Designing a minibinder against a Helicobacter DUF306 domain-containing protein

Target sequence: MKKYFWLLGLFMIGCGNAQNVDISGTWYLQTLSNNGRQINVSASESGAFVSFENGKVSGNAGCNQFFASYTSSGNAIQFSKAGMTRMMCANESMAVEDSLIKVLNDGTSQMSASHNELILQKGGVRAVFSR

Starting binder, 81 residues: MERRKLTREEAKEFLKKLFELYGLPNPLDENPDAGVFMNSDDDDEISFEVEYEGKKYNLYVIEKGDGYILSDYDFYVEEIQ

A model of the two together, with the target as the first chain:
């Protein structure tokens, strides 16, 4: 009767404790889509990122800097109204900013976080970050 | 509610503290007339808590124009207990 020894149930999916994942620190935008349409985040502009620390979030949304407060609970994150610099950039950078800010501004985004991946979703926008 | 309107120079000093609080470069260092706020809800007022000279304030920011230059905003403060 050896078939049960595989029960290394210690293997209970060892990752069951991925509970959480402290999101503090800086996360860099990797992919961005709006209603299934991919937005090119790496073309000529880069550096869109978010930094979380002590209930404060700040970063660059592709063109402008932004700053807000946040709270997170399980698989959701709530953002305050954002303050934001107000420059005009190339159309490609503005397209990133226009979509990314939808998941970062004033309201609740769905959140999924692991060691090195952070996914924020709100409305039709999906943003994937890494650190 | 005793909000005090800031002069332009006072506003720049409070904004310096605000950007320091968030760990961001101060946009007014490169462009002293930079616009600095966006309000996505058609609400013409936003506020932030900031510490200045050892006291805590609510800094109120009111957009009065297109928001692309600093003079498009009025700034008010109210000291927090």
């Amino acid at each position: 009767m050896k078939k049960y020894f595989w029960l290394l149930g210690l293997f209970m999916i060892g990752c069951g404790n991925a509970q959480n994942v402290d999101i503090s620190g800086t996360w860099y935008l990797q992919t961005l889509s709006n209603n299934g349409r991919q937005i090119n985040v790496s073309a000529s502009e880069s550096g869109a990122f978010v930094s979380f620390e002590n209930g404060k979030v700040s970063g660059n949304a592709g063109c402008n800097q932004f700053f807000a407060s946040y709270t997170s609970s399980g698989n959701a994150i709530q953002f305050s109204k954002a303050g934001m610099t107000r420059m005009m950039c190339a159309n490609e950078s503005m397209a990133v900013e226009d979509s990314l800010i939808k998941v970062l501004n004033d309201g609740t985004s769905q959140m999924s976080a692991s060691h090195n991946e952070l996914i924020l979703q709100k409305g039709g926008v999906r943003a994937v970050f890494s650190r | 509610m005793e909000r005090r309107k800031l002069t332009r120079e006072e506003a720049k000093e409070f904004l310096k503290k605000l950007f320091e609080l968030y760990g961001l470069p101060n946009p007014l260092d490169e462009n002293p007339d930079a616009g600095v706020f966006m309000n996505s809800d058609d609400d013409d007022e936003i506020s932030f808590e900031v510490e200045y000279e050892g006291k805590k304030y609510n800094l109120y920011v009111i957009e009065k124009g297109d928001g692309y230059i600093l003079s498009d905003y009025d700034f008010y403060v109210e000291e927090i207990q």

The binder's first helix and the following loop lay across target strands bearing K56, S58, Q65 and F67. Other binder loops met the target loop running from K81 to M88. All structures and binding effects described here were computed, and none was measured. Each round applied substitutions to the working design, meaning the best binder so far.

1. The first round tried G23N/I46E. Binder G23 had no stable target contact, while I46 rested against target K81. According to the prediction, the pair made the binder better at holding the target, and both substitutions were kept. N23 grazed target E53, and E46 stayed against K81. A carboxylate may have suited that lysine, although no salt bridge appeared.

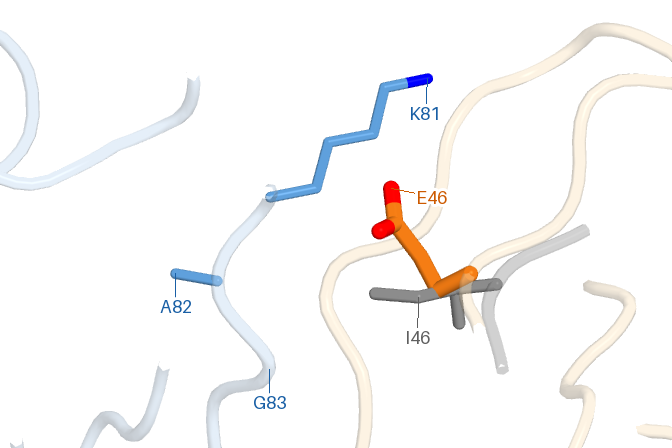
I46E beside target K81, A82 and G83, with the old side chain gray, the new one orange and target residues blue. Dashes in these pictures mark polar contacts in a single prediction; the discussion ignores those that don't recur across predictions.

2. In L18K/G67R, the helix leucine had leaned on target F67, and the loop glycine had brushed target R86. Carrying both, the binder was predicted to bind far worse than the working design, and they were dropped. No reliable pose emerged. Positive charge beside either a hydrophobic ring or an arginine could have been costly.

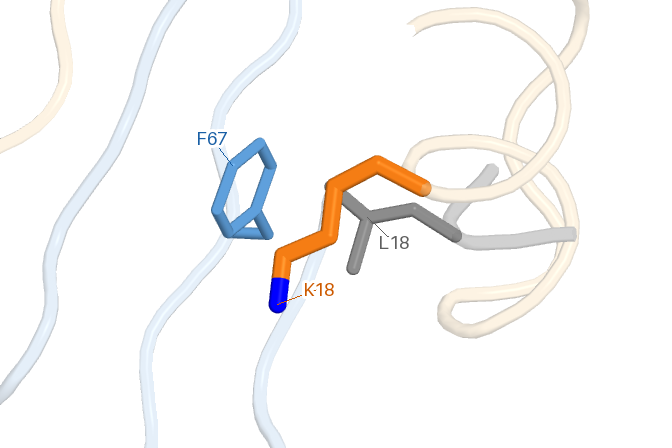
L18K beside target F67.

3. Y22V/P25A replaced a helix tyrosine touching target K56, S58, F67 and A68, and a loop proline whose backbone hydrogen-bonded to target Q65. The variant lost much of its predicted affinity and was discarded. Backbone bonds survived at both positions, but V22 packed only against F67. Valine was probably too small to cover the surface that the ring had spanned.

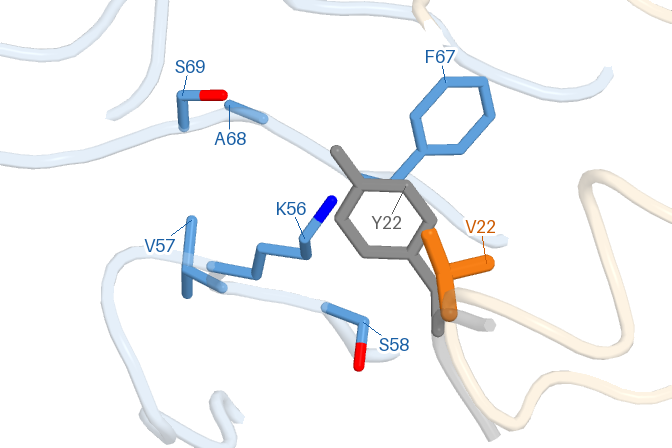
Y22V with target K56, S58, F67 and A68.

4. Next came L21Q/L24I. Binder L21 had lain against target K56, and L24 against target S58, Q65 and F67. In the prediction, the pair weakened the binder's hold, so the working design stood. Q21 only skimmed K56, I24 retained just F67, and binder P25 lost its bond to Q65. Isoleucine, which branches close to the backbone, may have fitted this loop poorly.

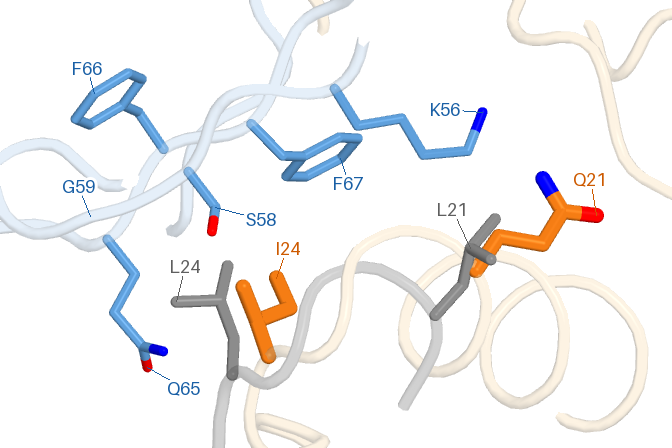
L21Q/L24I with target K56, S58, Q65 and F67.

5. F19S/N23R changed a helix phenylalanine contacting target F67 and T85, and the asparagine near target E53. With these, the binder was expected to bind worse than the working design, and neither was kept. R23 formed a salt bridge with E53 and a hydrogen bond to target S51, but S19 made no lasting contact. The new polar interactions apparently could not offset the lost aromatic packing and the disturbance nearby.

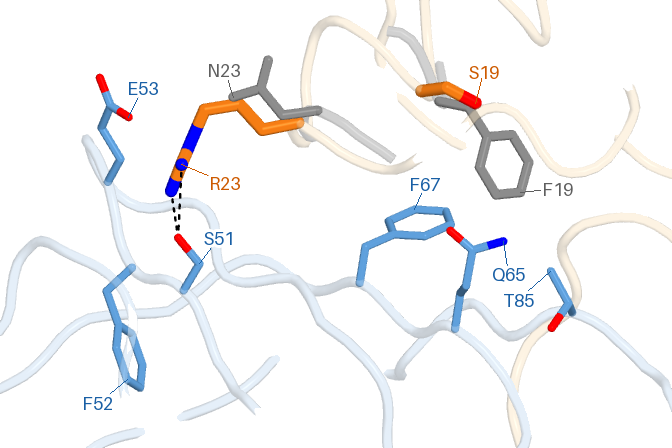
F19S/N23R with target S51, E53, F67 and T85.

6. F19H/Y22M altered both helix aromatics that met target F67, including the tyrosine that also reached target K56, S58 and A68. The variant's predicted affinity fell steeply, and it was set aside. It could not be placed on the target with confidence, so contacts offered no explanation, though these rings may have anchored the helix.

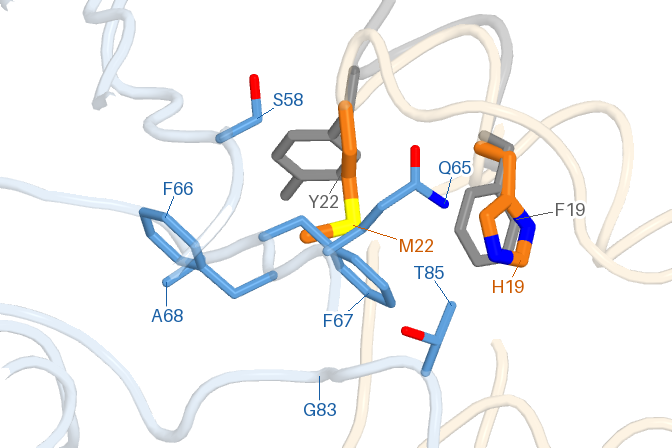
F19H/Y22M laid onto the earlier design's pose, with target S58, F67, A68 and T85.

7. In F37L/E63Q, the loop phenylalanine had touched target F67 and G83, and the strand glutamate had formed a salt bridge with target R86. According to the prediction, the binder became no better or worse at holding the target, and the working design stayed. L37 preserved a backbone bond to target M84 and met R86, while Q63 disengaged. The salt bridge was perhaps dispensable, or new packing compensated for it.

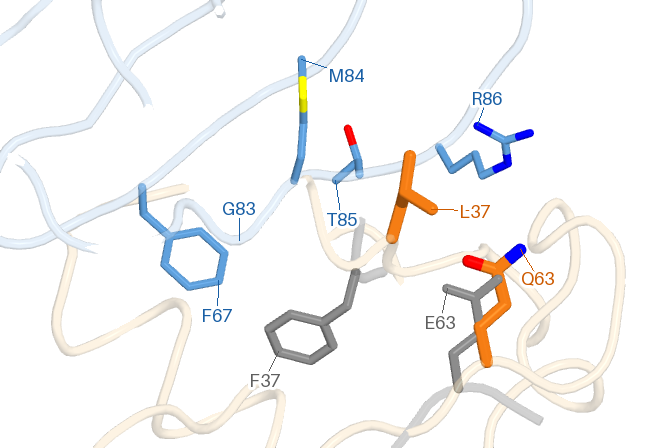
F37L/E63Q with target F67, M84 and R86.

8. P27T/Y68I changed two loop residues, a proline against target T85 and a tyrosine against target R86 and M88. Carrying the pair, the binder was modelled as binding far worse than the working design, which was retained. No trustworthy pose resulted. Losing either the proline's rigidity or the tyrosine's broad face might have been responsible.

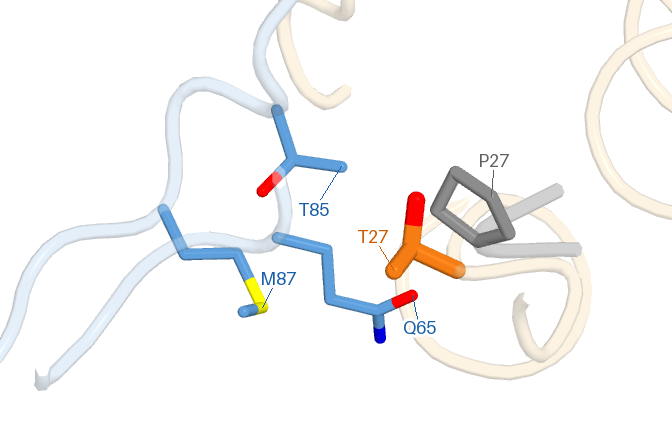
P27T with target Q65, T85 and M87.

9. L24M/N39V replaced the leucine lying over target S58, Q65 and F67, and a loop asparagine that scarcely reached target R86. The variant gained predicted affinity and became the working design. M24 kept the leucine's partners. V39 made a backbone-to-backbone hydrogen bond with target A82 and nestled among target A82, M84 and N105. This new footing plausibly helped, although neither substitution was tested alone.

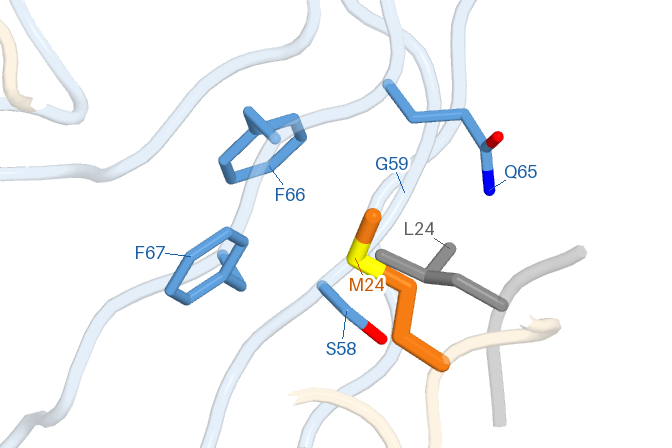
L24M with target S58, Q65 and F67.

10. In F19Y/M38V, the phenylalanine had contacted target F67, and the loop methionine target K81. By the prediction, the pair improved the binder's hold, and both were carried forward. Y19 and V38 kept the same partners, and binder G35 lost a backbone bond to target R86, so the contacts did not explain the gain.

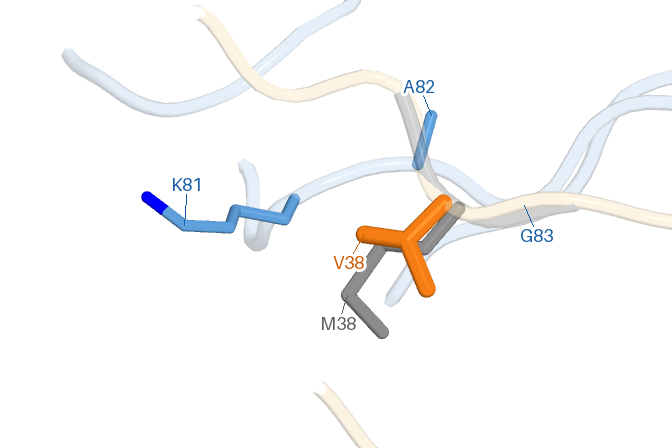
M38V with target K81, A82 and G83.

11. P25K/F37L changed the proline bonded to target Q65 and the phenylalanine that now lay along target M84, T85 and R86. With both, the binder was predicted to bind worse than the working design, and they were dropped. The backbone bonds persisted, but L37 lacked the ring's packing. Since F37L had been tolerated in round 7, either its altered surroundings or the loss of proline may have mattered.

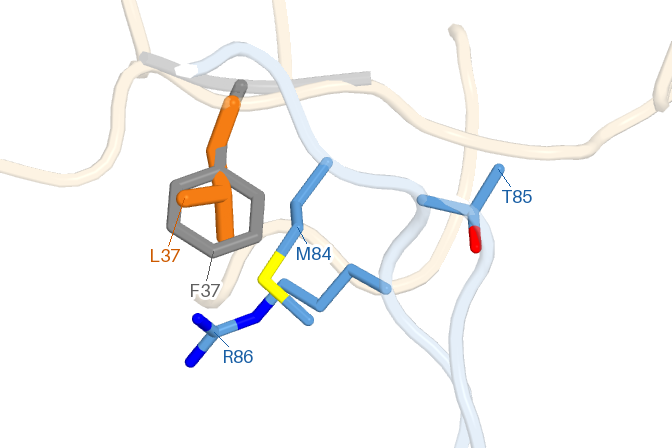
F37L with target M84, T85 and R86.

12. L21D/Y22D replaced helix neighbours that both touched target K56, with the tyrosine also engaging target S58, F67, A68 and S69. The variant lost predicted affinity and was not kept. D22 formed a salt bridge with K56 and still met F67 but gave up its other partners, while D21 hardly reached K56. Charge pairing seemed a poor exchange for broad packing.

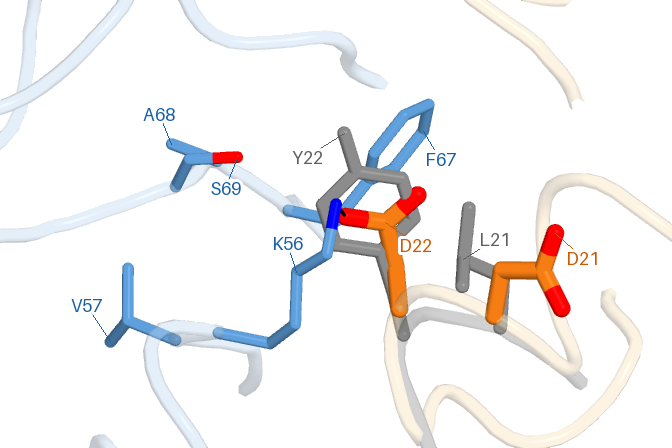
L21D/Y22D with target K56, F67, A68 and S69.

13. In P25K/V39R, the proline had bonded to target Q65, and the valine had sat among target A82, M84 and N105. According to the prediction, the binder became worse at holding the target, so the working design stood. The backbone bonds remained, and R39 reached target I101 but no longer packed against A82. Arginine may have suited this largely nonpolar spot less well, though P25K had also featured in round 11.

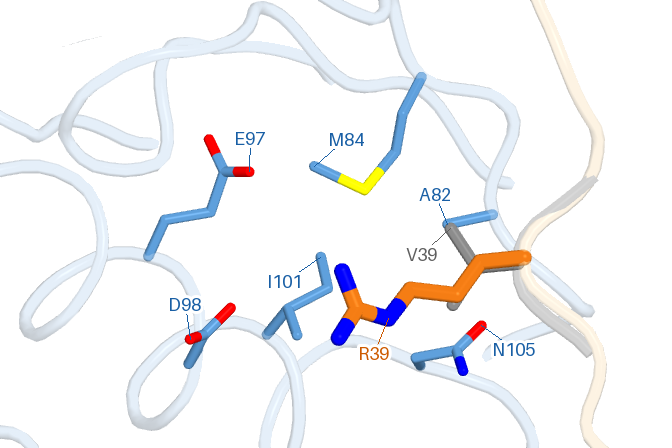
V39R with target A82, M84, I101 and N105.

14. L21Q/V39Y changed the same valine, along with the leucine against target K56. Carrying these, the binder was expected to bind worse than the working design, and both were discarded. Y39 kept the valine's partners and added target I101, whereas Q21 made only glancing contact with K56. The cost could have come from tyrosine's bulk or from losing the leucine.

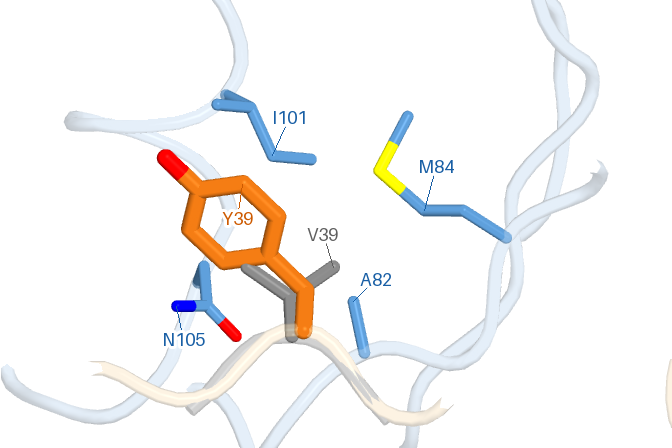
V39Y with target A82, M84, I101 and N105.

15. F37E/E46Y replaced the phenylalanine along target M84, T85 and R86, and the glutamate against target K81. The variant gained predicted affinity and became the working design. E37 kept the backbone bond to M84, lay against M84 and R86, and added a salt bridge with R86. Y46 stayed on K81, which gained a hydrogen bond from binder S40. Charge pairing and a ring against the lysine's aliphatic stem could each have contributed.

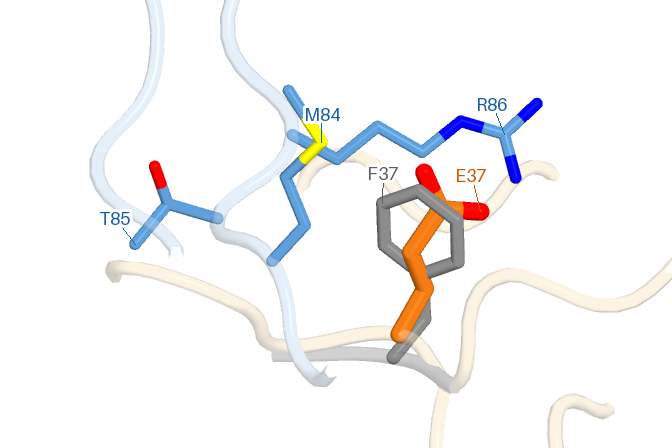
F37E with target M84, T85 and R86.

16. In L21K/Y46I, the leucine had rested on target K56 and the tyrosine on target K81. The prediction had the binder holding the target far worse, and the pair was rejected. Both new residues kept those partners, but binder V38 and S40 lost their contacts with K81. Repulsion between binder K21 and target K56, or a looser fit around K81, may have been the cause.

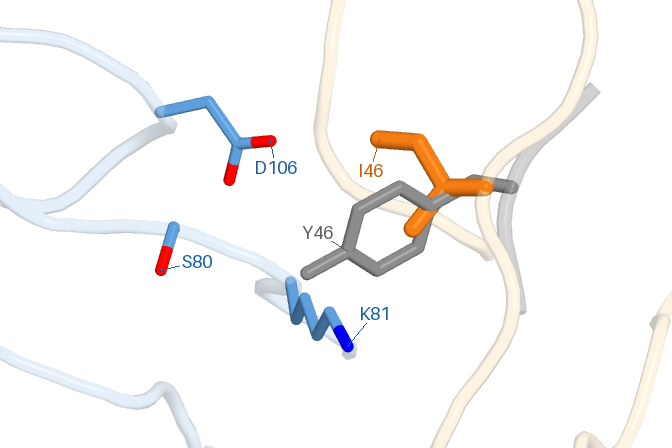
Y46I with target S80, K81 and D106.

17. V36L/G67Q changed a loop valine against target F67 and the glycine that brushed target R86. With both, the binder was predicted to bind worse than the working design, and neither was kept. L36 extended to target G83 and M84, but Q67 had no persistent contact, and R86 lost its salt bridge with binder E63 and its hydrogen bond to binder D66. Glycine may have allowed the loop shape that held this arginine.

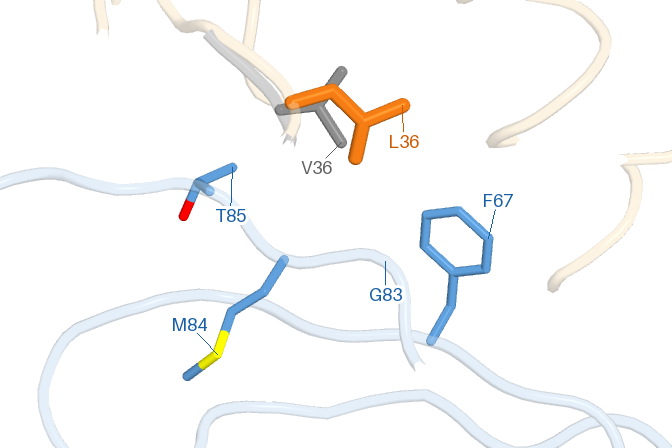
V36L with target F67, G83 and M84.

The best design overall came from round 15. It carried F19Y/G23N/L24M/F37E/M38V/N39V/I46Y and was predicted to bind far better than the start, with a confidently modelled interface.

Final binder: MERRKLTREEAKEFLKKLYELYNMPNPLDENPDAGVEVVSDDDDEYSFEVEYEGKKYNLYVIEKGDGYILSDYDFYVEEIQ

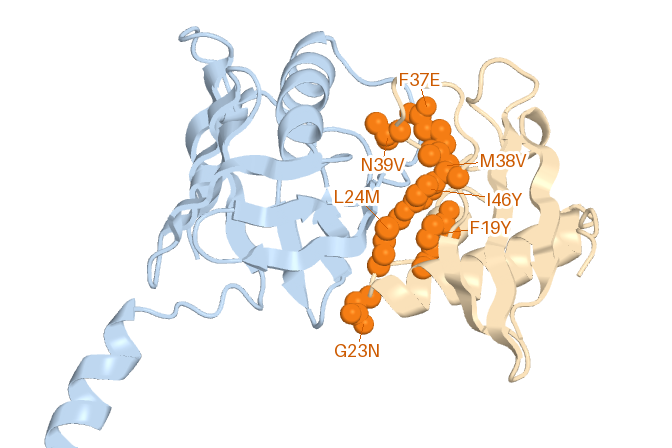
The whole final complex, with the target pale blue, the binder pale orange and side chains that differ from the start as orange spheres.

Because substitutions came in pairs, the preferences at single positions remained inferences. Over target F67 and its neighbouring strands, the predictions favored hydrophobic and aromatic cover from binder L18, Y19, L21, Y22 and M24, supported by V36 and F48. Along the target loop, they favored compact valines at binder positions 38 and 39, tyrosine at 46 against target K81, and glutamate at 37 beside target R86. Backbone hydrogen bonds from binder 37 and 39 tied the two loops together.

The predictions also favored keeping binder P25, P27 and G67, which probably shaped their loops, and the ring of binder Y68 against target R86 and M88. They argued against charged or small side chains on the helix's contact face, and against bulky ones at binder position 39. A new salt bridge accompanied a predicted gain only where the surrounding packing was largely preserved.